Side-chain replacements in a nanobody against a Quadrisphaera anti-sigma factor antagonist

The target, an anti-sigma factor antagonist from Quadrisphaera, or possibly one domain of it: MRRPLDVDLHRNDENDEVEVLHLIGDLDLQSAPELRGWSSELLAEPADGGERATVVVVDLTDVPFVDSTGVGALLSVRREVRARGGELVLAGPSPELRHLLGSLGLPAVLRVYDTRDDAVAHLRQPDVSS

The starting nanobody: EVQLQASGGGLVQAGGSLRLSCAASGRTRFIGVMAWFRQAPGKEREFVTAISWRGGDTSYTDSVKGRFTISRDNAKNTVYLEMNSLKPEDTAVYYCATLLSLNNRVYEDEERYKYWGQGTQVTVSS

Computed backbone of the complex, before any changes:
Amino acid sequence: MRRPLDVDLHRNDENDEVEVLHLIGDLDLQSAPELRGWSSELLAEPADGGERATVVVVDLTDVPFVDSTGVGALLSVRREVRARGGELVLAGPSPELRHLLGSLGLPAVLRVYDTRDDAVAHLRQPDVSS
Amino acid sequence: EVQLQASGGGLVQAGGSLRLSCAASGRTRFIGVMAWFRQAPGKEREFVTAISWRGGDTSYTDSVKGRFTISRDNAKNTVYLEMNSLKPEDTAVYYCATLLSLNNRVYEDEERYKYWGQGTQVTVSS
């Protein structure tokens, strides 16, 4: 029943300050430590050539299950991103996860978008008319 | 931001051998898997083989098992495809492809692969 977790990396070609972490599978007790370890390695040093994303979009479209341990891992990654001056947002969470985040009071600190494209579009500094 | 350069194609008689190379440059630190796909004239592009970058796990499509071997040289950011016992039906443009990931699994679905080389022609005459 549980799905192992994959994490694909996508850097926006037109805005290399945005890194998309495309998660695929379950984010739970078994995979949360893996995500923390992998993301910590990603954030610990600039990539070859000195490039580093300042905004991380976690795409959850293909994550059918997230429990409280998984949410904790997301918050831990966010803490590391913010410590480096960046920001972490979520995209495409299931309705169940949206309700969990709401019940925990997290939307005040953890921005959620419907899709990764919406998140990326917002982060390109839309004009001030909004 | 990964560039792939495939090379080593050519014309060979049936039963012969070729070795293809695919060198990666750019954002290579997080390469998770490298794969070869091929497209014969008039056919859709199909999976041939893949190797996980850090774990060395491999996958092969059935028609090449026992004849093709994928290998990697992580220090050079390069994969190789050794093709033996070549058949006319192996004639195709061979493309290398990769994706960046934090895990190290192989994938056969071409939609997972974000970065593609321009391809190298392999022609096997009977």

The site comprised a target strand running from Asp6 to Arg11 and a nearby helix bearing Trp38, Glu41 and Leu42. The nanobody's CDR3 loop lay along the strand, while CDR1 reached the helix. Every structure and outcome here came from a prediction model, and no binding was measured. Residues were numbered sequentially along each chain, without an antibody numbering scheme. All replacements were in the nanobody, each candidate being built on the baseline, the best design up to that point.

1. We began in CDR3 with asparagine 103 to glutamine and arginine 105 to serine. Asn103 had touched the target's Trp38 and hydrogen-bonded to Asp6 and the Val7 backbone; Arg105 had bonded to the Leu5 backbone and formed a salt bridge with Asp6. The predicted effect was strongly negative, and no reliable complex emerged. Disturbing the bonds around Asp6 was a plausible cause.

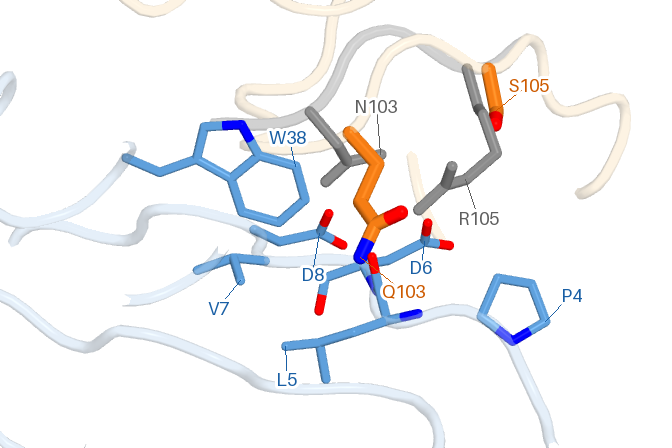
Asparagine 103 to glutamine and arginine 105 to serine, overlaid on the earlier pose near Asp6 and Trp38, with old side chains gray, new ones orange and target residues blue. These views use one predicted model apiece and draw its polar contacts as dashes; the description keeps to bonds found in a majority of the models.

2. This candidate combined phenylalanine 30 to tyrosine, asparagine 103 to phenylalanine and arginine 112 to serine. Phe30, in CDR1, had rested on the target's Leu9 and Leu42, Asn103 had bonded to Asp6, and CDR3's Arg112 had paired with Asp6 and Asp8. It scored far below the baseline, with its placement uncertain. Lost polar partners for the aspartates may have mattered, though no replacement was isolated.

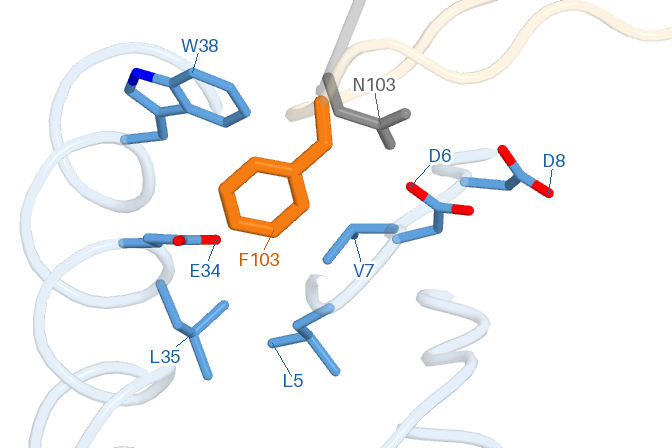
Asparagine 103 to phenylalanine, near the target's Asp6, Val7 and Trp38.

3. Next came phenylalanine 30 to leucine, leucine 99 to glutamine and arginine 105 to glycine. The old residues had met the target's Leu9 and Leu42, Asp8, and Leu5 and Asp6, respectively. Predicted binding was sharply reduced, and the model could not settle on a pose. Less hydrophobic bulk at 30 or the missing charge at 105 could have been responsible.

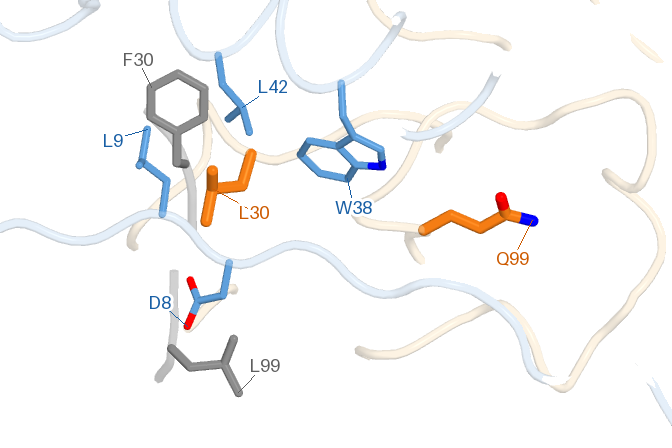
Phenylalanine 30 to leucine and leucine 99 to glutamine, with the target's Asp8, Leu9 and Leu42.

4. Leucine 100 to glycine altered a CDR3 residue that had lain against the target's Leu9 and bonded to it backbone to backbone. This was predicted to be very damaging, leaving no dependable pose. Glycine can make the same backbone bond, so its flexibility may have loosened the pairing of loop and strand.

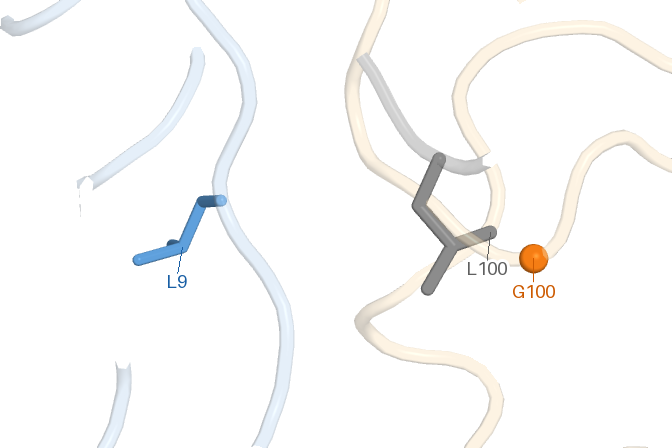
Leucine 100 to glycine, beside the target's Leu9.

5. Arginine 112 to lysine kept the positive charge that had bridged the target's Asp6 and Asp8. The candidate scored far below the baseline and could not be placed with confidence. Charge alone was evidently insufficient: arginine's broad, flat guanidinium group probably spanned the aspartates better than lysine's compact amine.

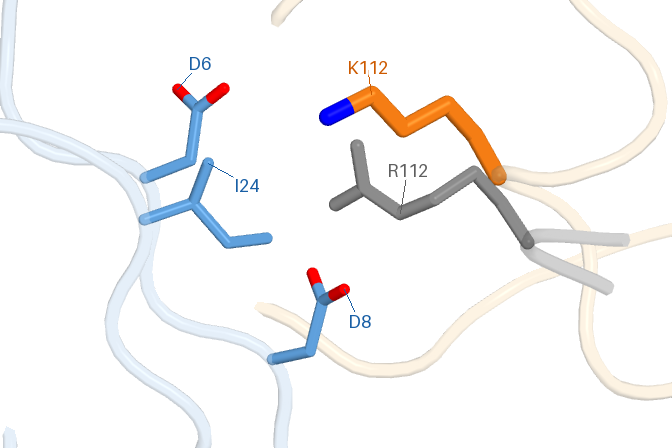
Arginine 112 to lysine, with the target's Asp6, Asp8 and Ile24.

6. Phenylalanine 30 to tryptophan accompanied tyrosine 107 to histidine. Phe30 had contacted the target's Leu9 and Leu42, while CDR3's Tyr107 had leaned on Asp6 and hydrogen-bonded to it. Predicted binding was improved, and this became the baseline. Trp30 kept the leucine contacts, reached Glu41 and hydrogen-bonded to Glu45; His107 retained the Asp6 bond, and the nanobody's Leu102 now met Leu42. Fuller coverage of the helix was a likely explanation, although the histidine may have contributed.

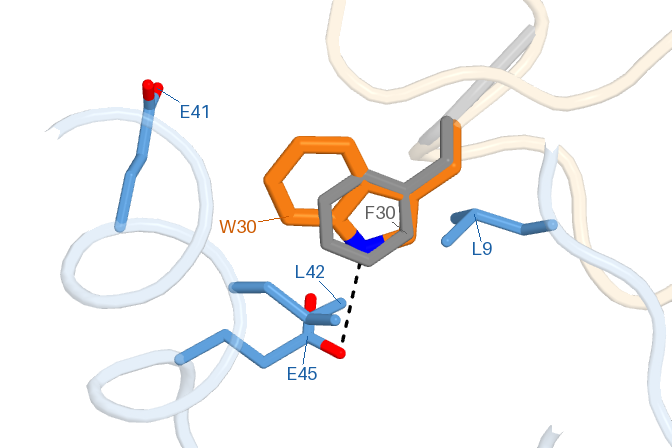
Phenylalanine 30 to tryptophan, among the target's Leu9, Glu41, Leu42 and Glu45.

7. Here we had arginine 29 to proline, leucine 102 to phenylalanine and tyrosine 115 to serine. Arg29 had touched the target's Glu45, and Tyr115 had grazed His10. Leu102, backbone-bonded to Val7, had nestled among Val7, Leu9, Trp38 and Leu42. The predicted effect was negative. Phe102 added contacts with Leu21 and Ser39, but Pro29 and Ser115 made no lasting ones. Those losses, or crowding by the ring, may have outweighed the gain.

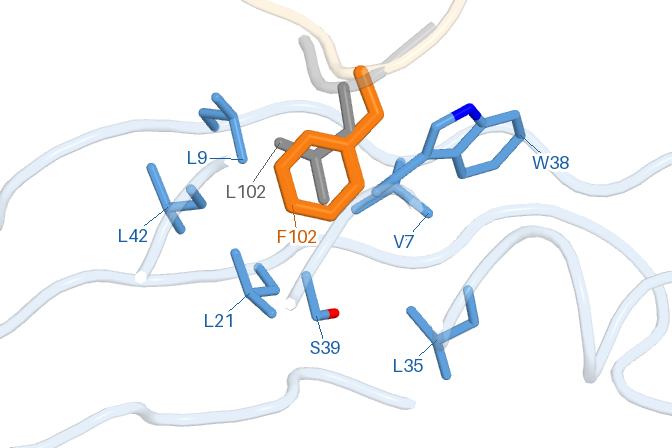
Leucine 102 to phenylalanine, surrounded by the target's Val7, Leu9, Leu21, Trp38 and Leu42.

8. Arginine 27 to isoleucine joined leucine 102 to histidine and arginine 105 to isoleucine. CDR1's Arg27 had paired with the target's Glu19, close to the like-charged Arg11; Leu102 had occupied the hydrophobic pocket, and Arg105 had held Asp6. The combination was predicted to be severely harmful, with no convincing pose. Removing salt bridges and putting a polar ring in the pocket could each have hurt.

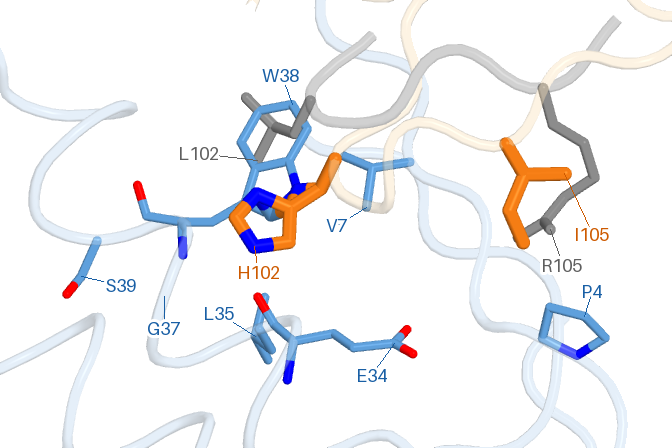
Leucine 102 to histidine and arginine 105 to isoleucine, near the target's Pro4, Val7 and Trp38.

9. This candidate carried leucine 99 to phenylalanine, leucine 102 to tyrosine and asparagine 103 to aspartate. Leu99 had only brushed the target's Asp8, Leu102 had sat in the pocket, and Asn103 had bonded to Asp6 and Val7. Predicted binding was greatly reduced, and the arrangement was unresolved. Asp103 might have repelled Asp6, or Tyr102 might have overfilled the pocket.

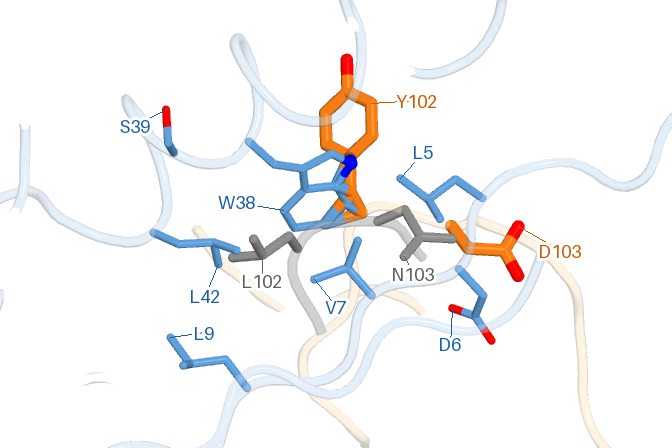
Leucine 102 to tyrosine and asparagine 103 to aspartate, with the target's Asp6, Val7 and Trp38.

10. Lysine 114 to alanine shortened a CDR3 residue with no persistent target contact. It was predicted to be helpful and was carried forward. Ala114 just grazed the target's His10, and the nanobody's Leu100 stopped packing against Leu9 while keeping its backbone bond. The contacts did not explain the gain.

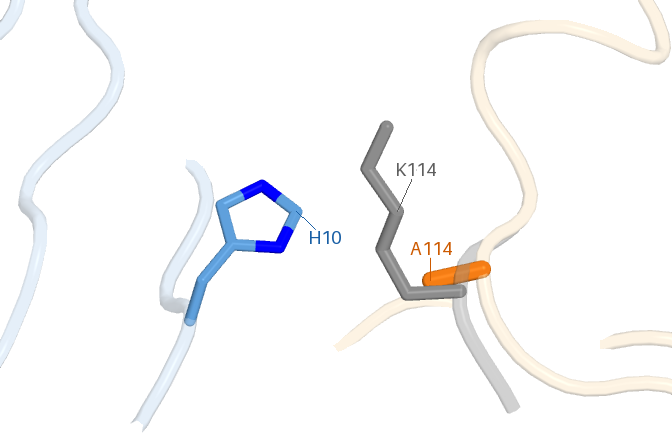
Lysine 114 to alanine, near the target's His10.

11. Leucine 99 to glutamine returned, with asparagine 103 to serine and glutamate 111 to serine. Leu99 had skimmed the target's Asp8, Asn103 had engaged Asp6, Val7 and Trp38, and Glu111 had lacked a regular partner. The candidate scored above the baseline and replaced it. Gln99 packed against Asp8, and Ser103 preserved asparagine's contacts. The nanobody's Ser101 gained hydrogen bonds to Asp8 and the Val7 backbone, while His107 lost its Asp6 bond. A closer fit, or less negative charge near an acidic strand, may have helped.

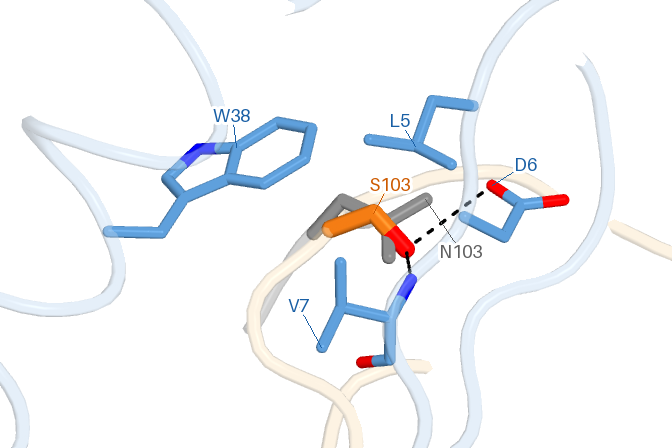
Asparagine 103 to serine, beside the target's Asp6, Val7 and Trp38.

12. Leucine 102 to proline changed the residue that had filled the pocket and bonded to the target's Val7 backbone. The predicted effect was heavily negative. Pro102 still touched Val7, Leu9 and Trp38, but lost Leu42 and the backbone bond, and Ser101 released Asp8. Proline has no backbone NH to donate, which probably broke the strand pairing.

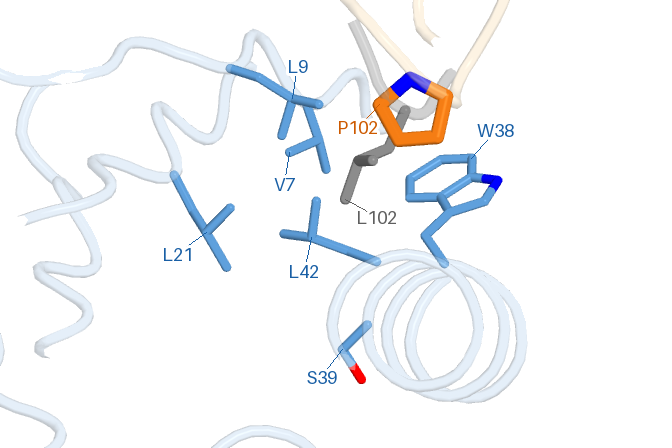
Leucine 102 to proline, with the target's Val7, Leu9, Trp38 and Leu42.

13. Serine 103 to glycine removed a side chain from a residue that had bonded to the target's Asp6 and Val7 and touched Trp38. It was predicted to be tolerated, with no real gain, and the baseline stayed. Gly103 made only glancing contact with Val7 and Trp38, and Arg105 lost its Leu5 bond. Small size may have mattered more at 103 than hydrogen bonding.

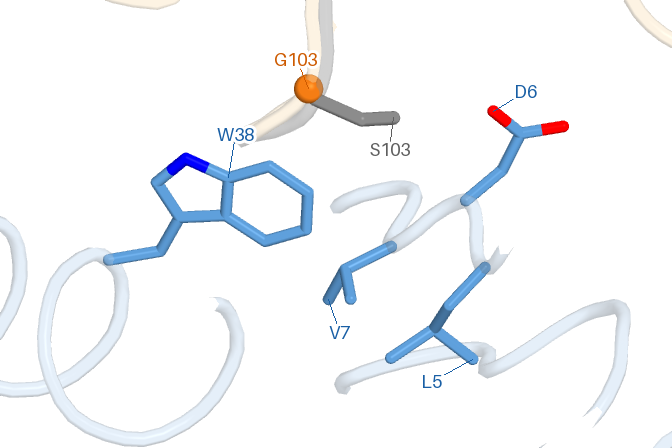
Serine 103 to glycine, near the target's Asp6, Val7 and Trp38.

14. Aspartate 109 to glutamate lengthened a CDR3 side chain that had no stable contact with the target. Predicted binding was essentially unchanged, so Asp109 remained. Glu109 also stayed clear of the target, as might be expected of a conservative replacement outside the interface.

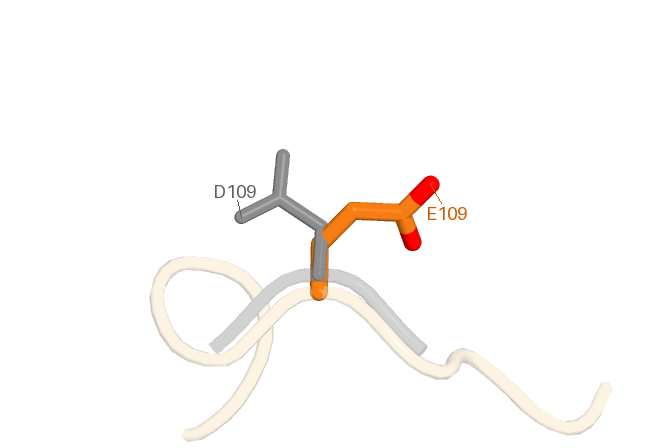
Aspartate 109 to glutamate, with no target residue close enough to show.

15. Glutamine 99 to arginine was paired with histidine 107 to lysine. Gln99 had rested against the target's Asp8, and His107 had lightly touched Asp6. The pair was predicted to be damaging. Arg99 formed a salt bridge with Asp8 and Lys107 with Asp6, yet Arg105 stopped packing on Asp6. The added charges perhaps competed with the arginines already serving these aspartates.

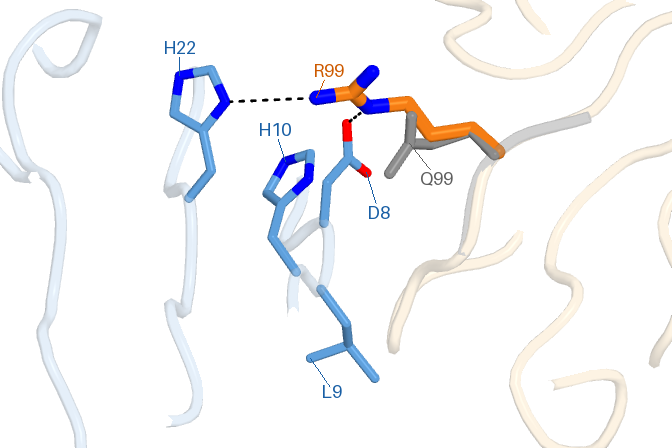
Glutamine 99 to arginine, near the target's Asp8 and His10.

16. Serine 103 to glycine reappeared alongside arginine 105 to histidine. Both old residues had bonded to the target's Asp6, with Arg105 also reaching Pro4 and Leu5. This scored below the baseline. Gly103 bonded to Asp6 through its backbone, and Ser101 and His107 also found Asp6, but His105 made only faint contacts. Since Gly103 alone had been neutral, losing arginine's reach and salt bridge was the likelier cause.

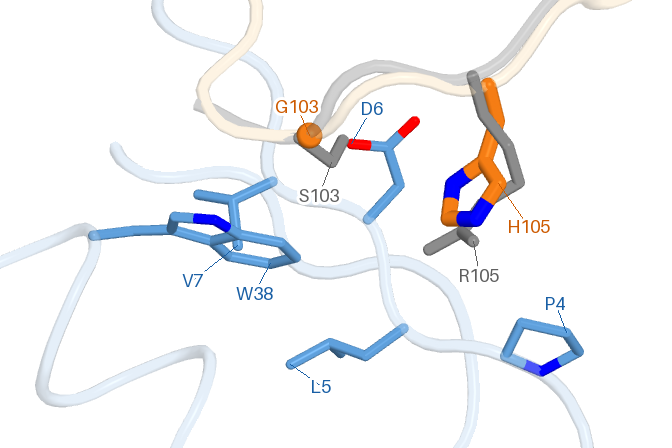
Arginine 105 to histidine and serine 103 to glycine, with the target's Pro4, Leu5 and Asp6.

17. Glycine 55 to threonine, in CDR2, came with glutamine 99 to histidine and valine 106 to isoleucine. Only Gln99 had made steady contact, with the target's Asp8. The set was predicted to be harmless but no better, and was not kept. His99 barely reached Asp8, His107 regained its Asp6 bond, and Thr55 and Ile106 stayed off the target, suggesting some latitude at these positions.

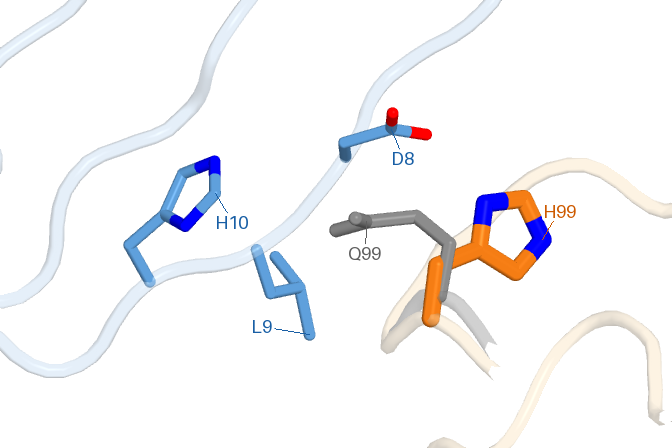
Glutamine 99 to histidine, beside the target's Asp8, Leu9 and His10.

18. Serine 101 to tyrosine was combined with arginine 105 to tyrosine. Ser101 had hydrogen-bonded to the target's Val7 and Asp8, and Arg105 had engaged Pro4, Leu5 and Asp6. Predicted binding was much reduced, with no trustworthy pose. A bulky ring against the strand, the lost salt bridge, or both could have accounted for it.

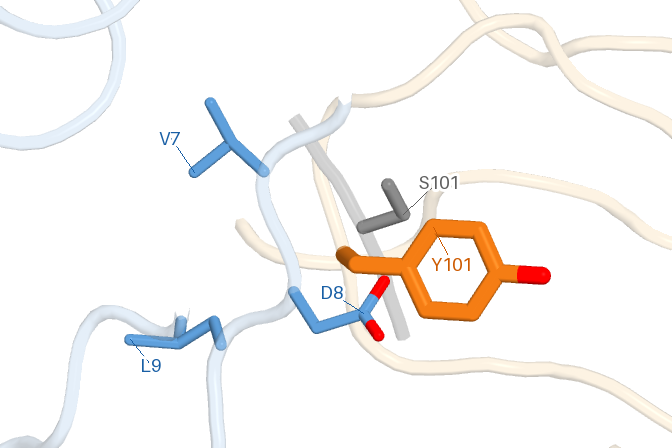
Serine 101 to tyrosine, near the target's Val7, Asp8 and Leu9.

The best design was candidate 11, which scored far above the start and had a confidently modelled interface. It carried Trp30, Gln99, Ser103, His107, Ser111 and Ala114.

Its sequence: EVQLQASGGGLVQAGGSLRLSCAASGRTRWIGVMAWFRQAPGKEREFVTAISWRGGDTSYTDSVKGRFTISRDNAKNTVYLEMNSLKPEDTAVYYCATQLSLSNRVHEDESRYAYWGQGTQVTVSS

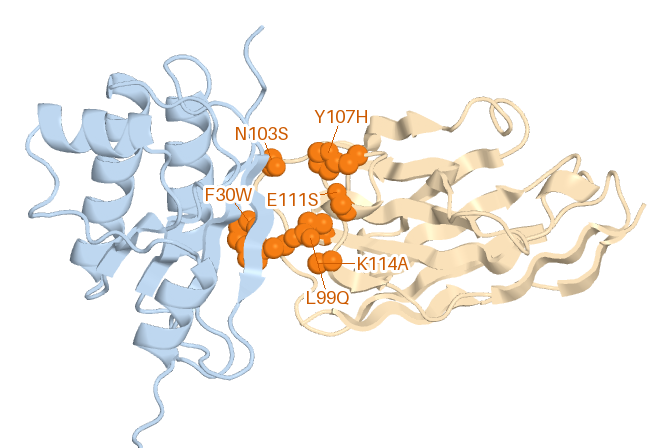
The final complex, with the target pale blue, the nanobody pale orange and side chains that differ from the start as orange spheres.

For this target, the predictions favored a CDR3 whose backbone paired with the target's Val7 and Leu9, with leucine at nanobody positions 100 and 102, the latter filling the pocket beside Trp38. They favored arginines at 105 and 112 for the target's Asp6 and Asp8, although only 112 was tested alone. Small residues suited 101 and 103, with serine supplying hydrogen bonds, and tryptophan at 30 covered the helix around Leu42. The choices to avoid were glycine at 100, proline at 102 and lysine at 112. On the weaker evidence of combined replacements, the predictions also disfavored rings at 101 and 102, bulky or acidic residues at 103, giving up Arg105, and extra positive charge at 99 and 107.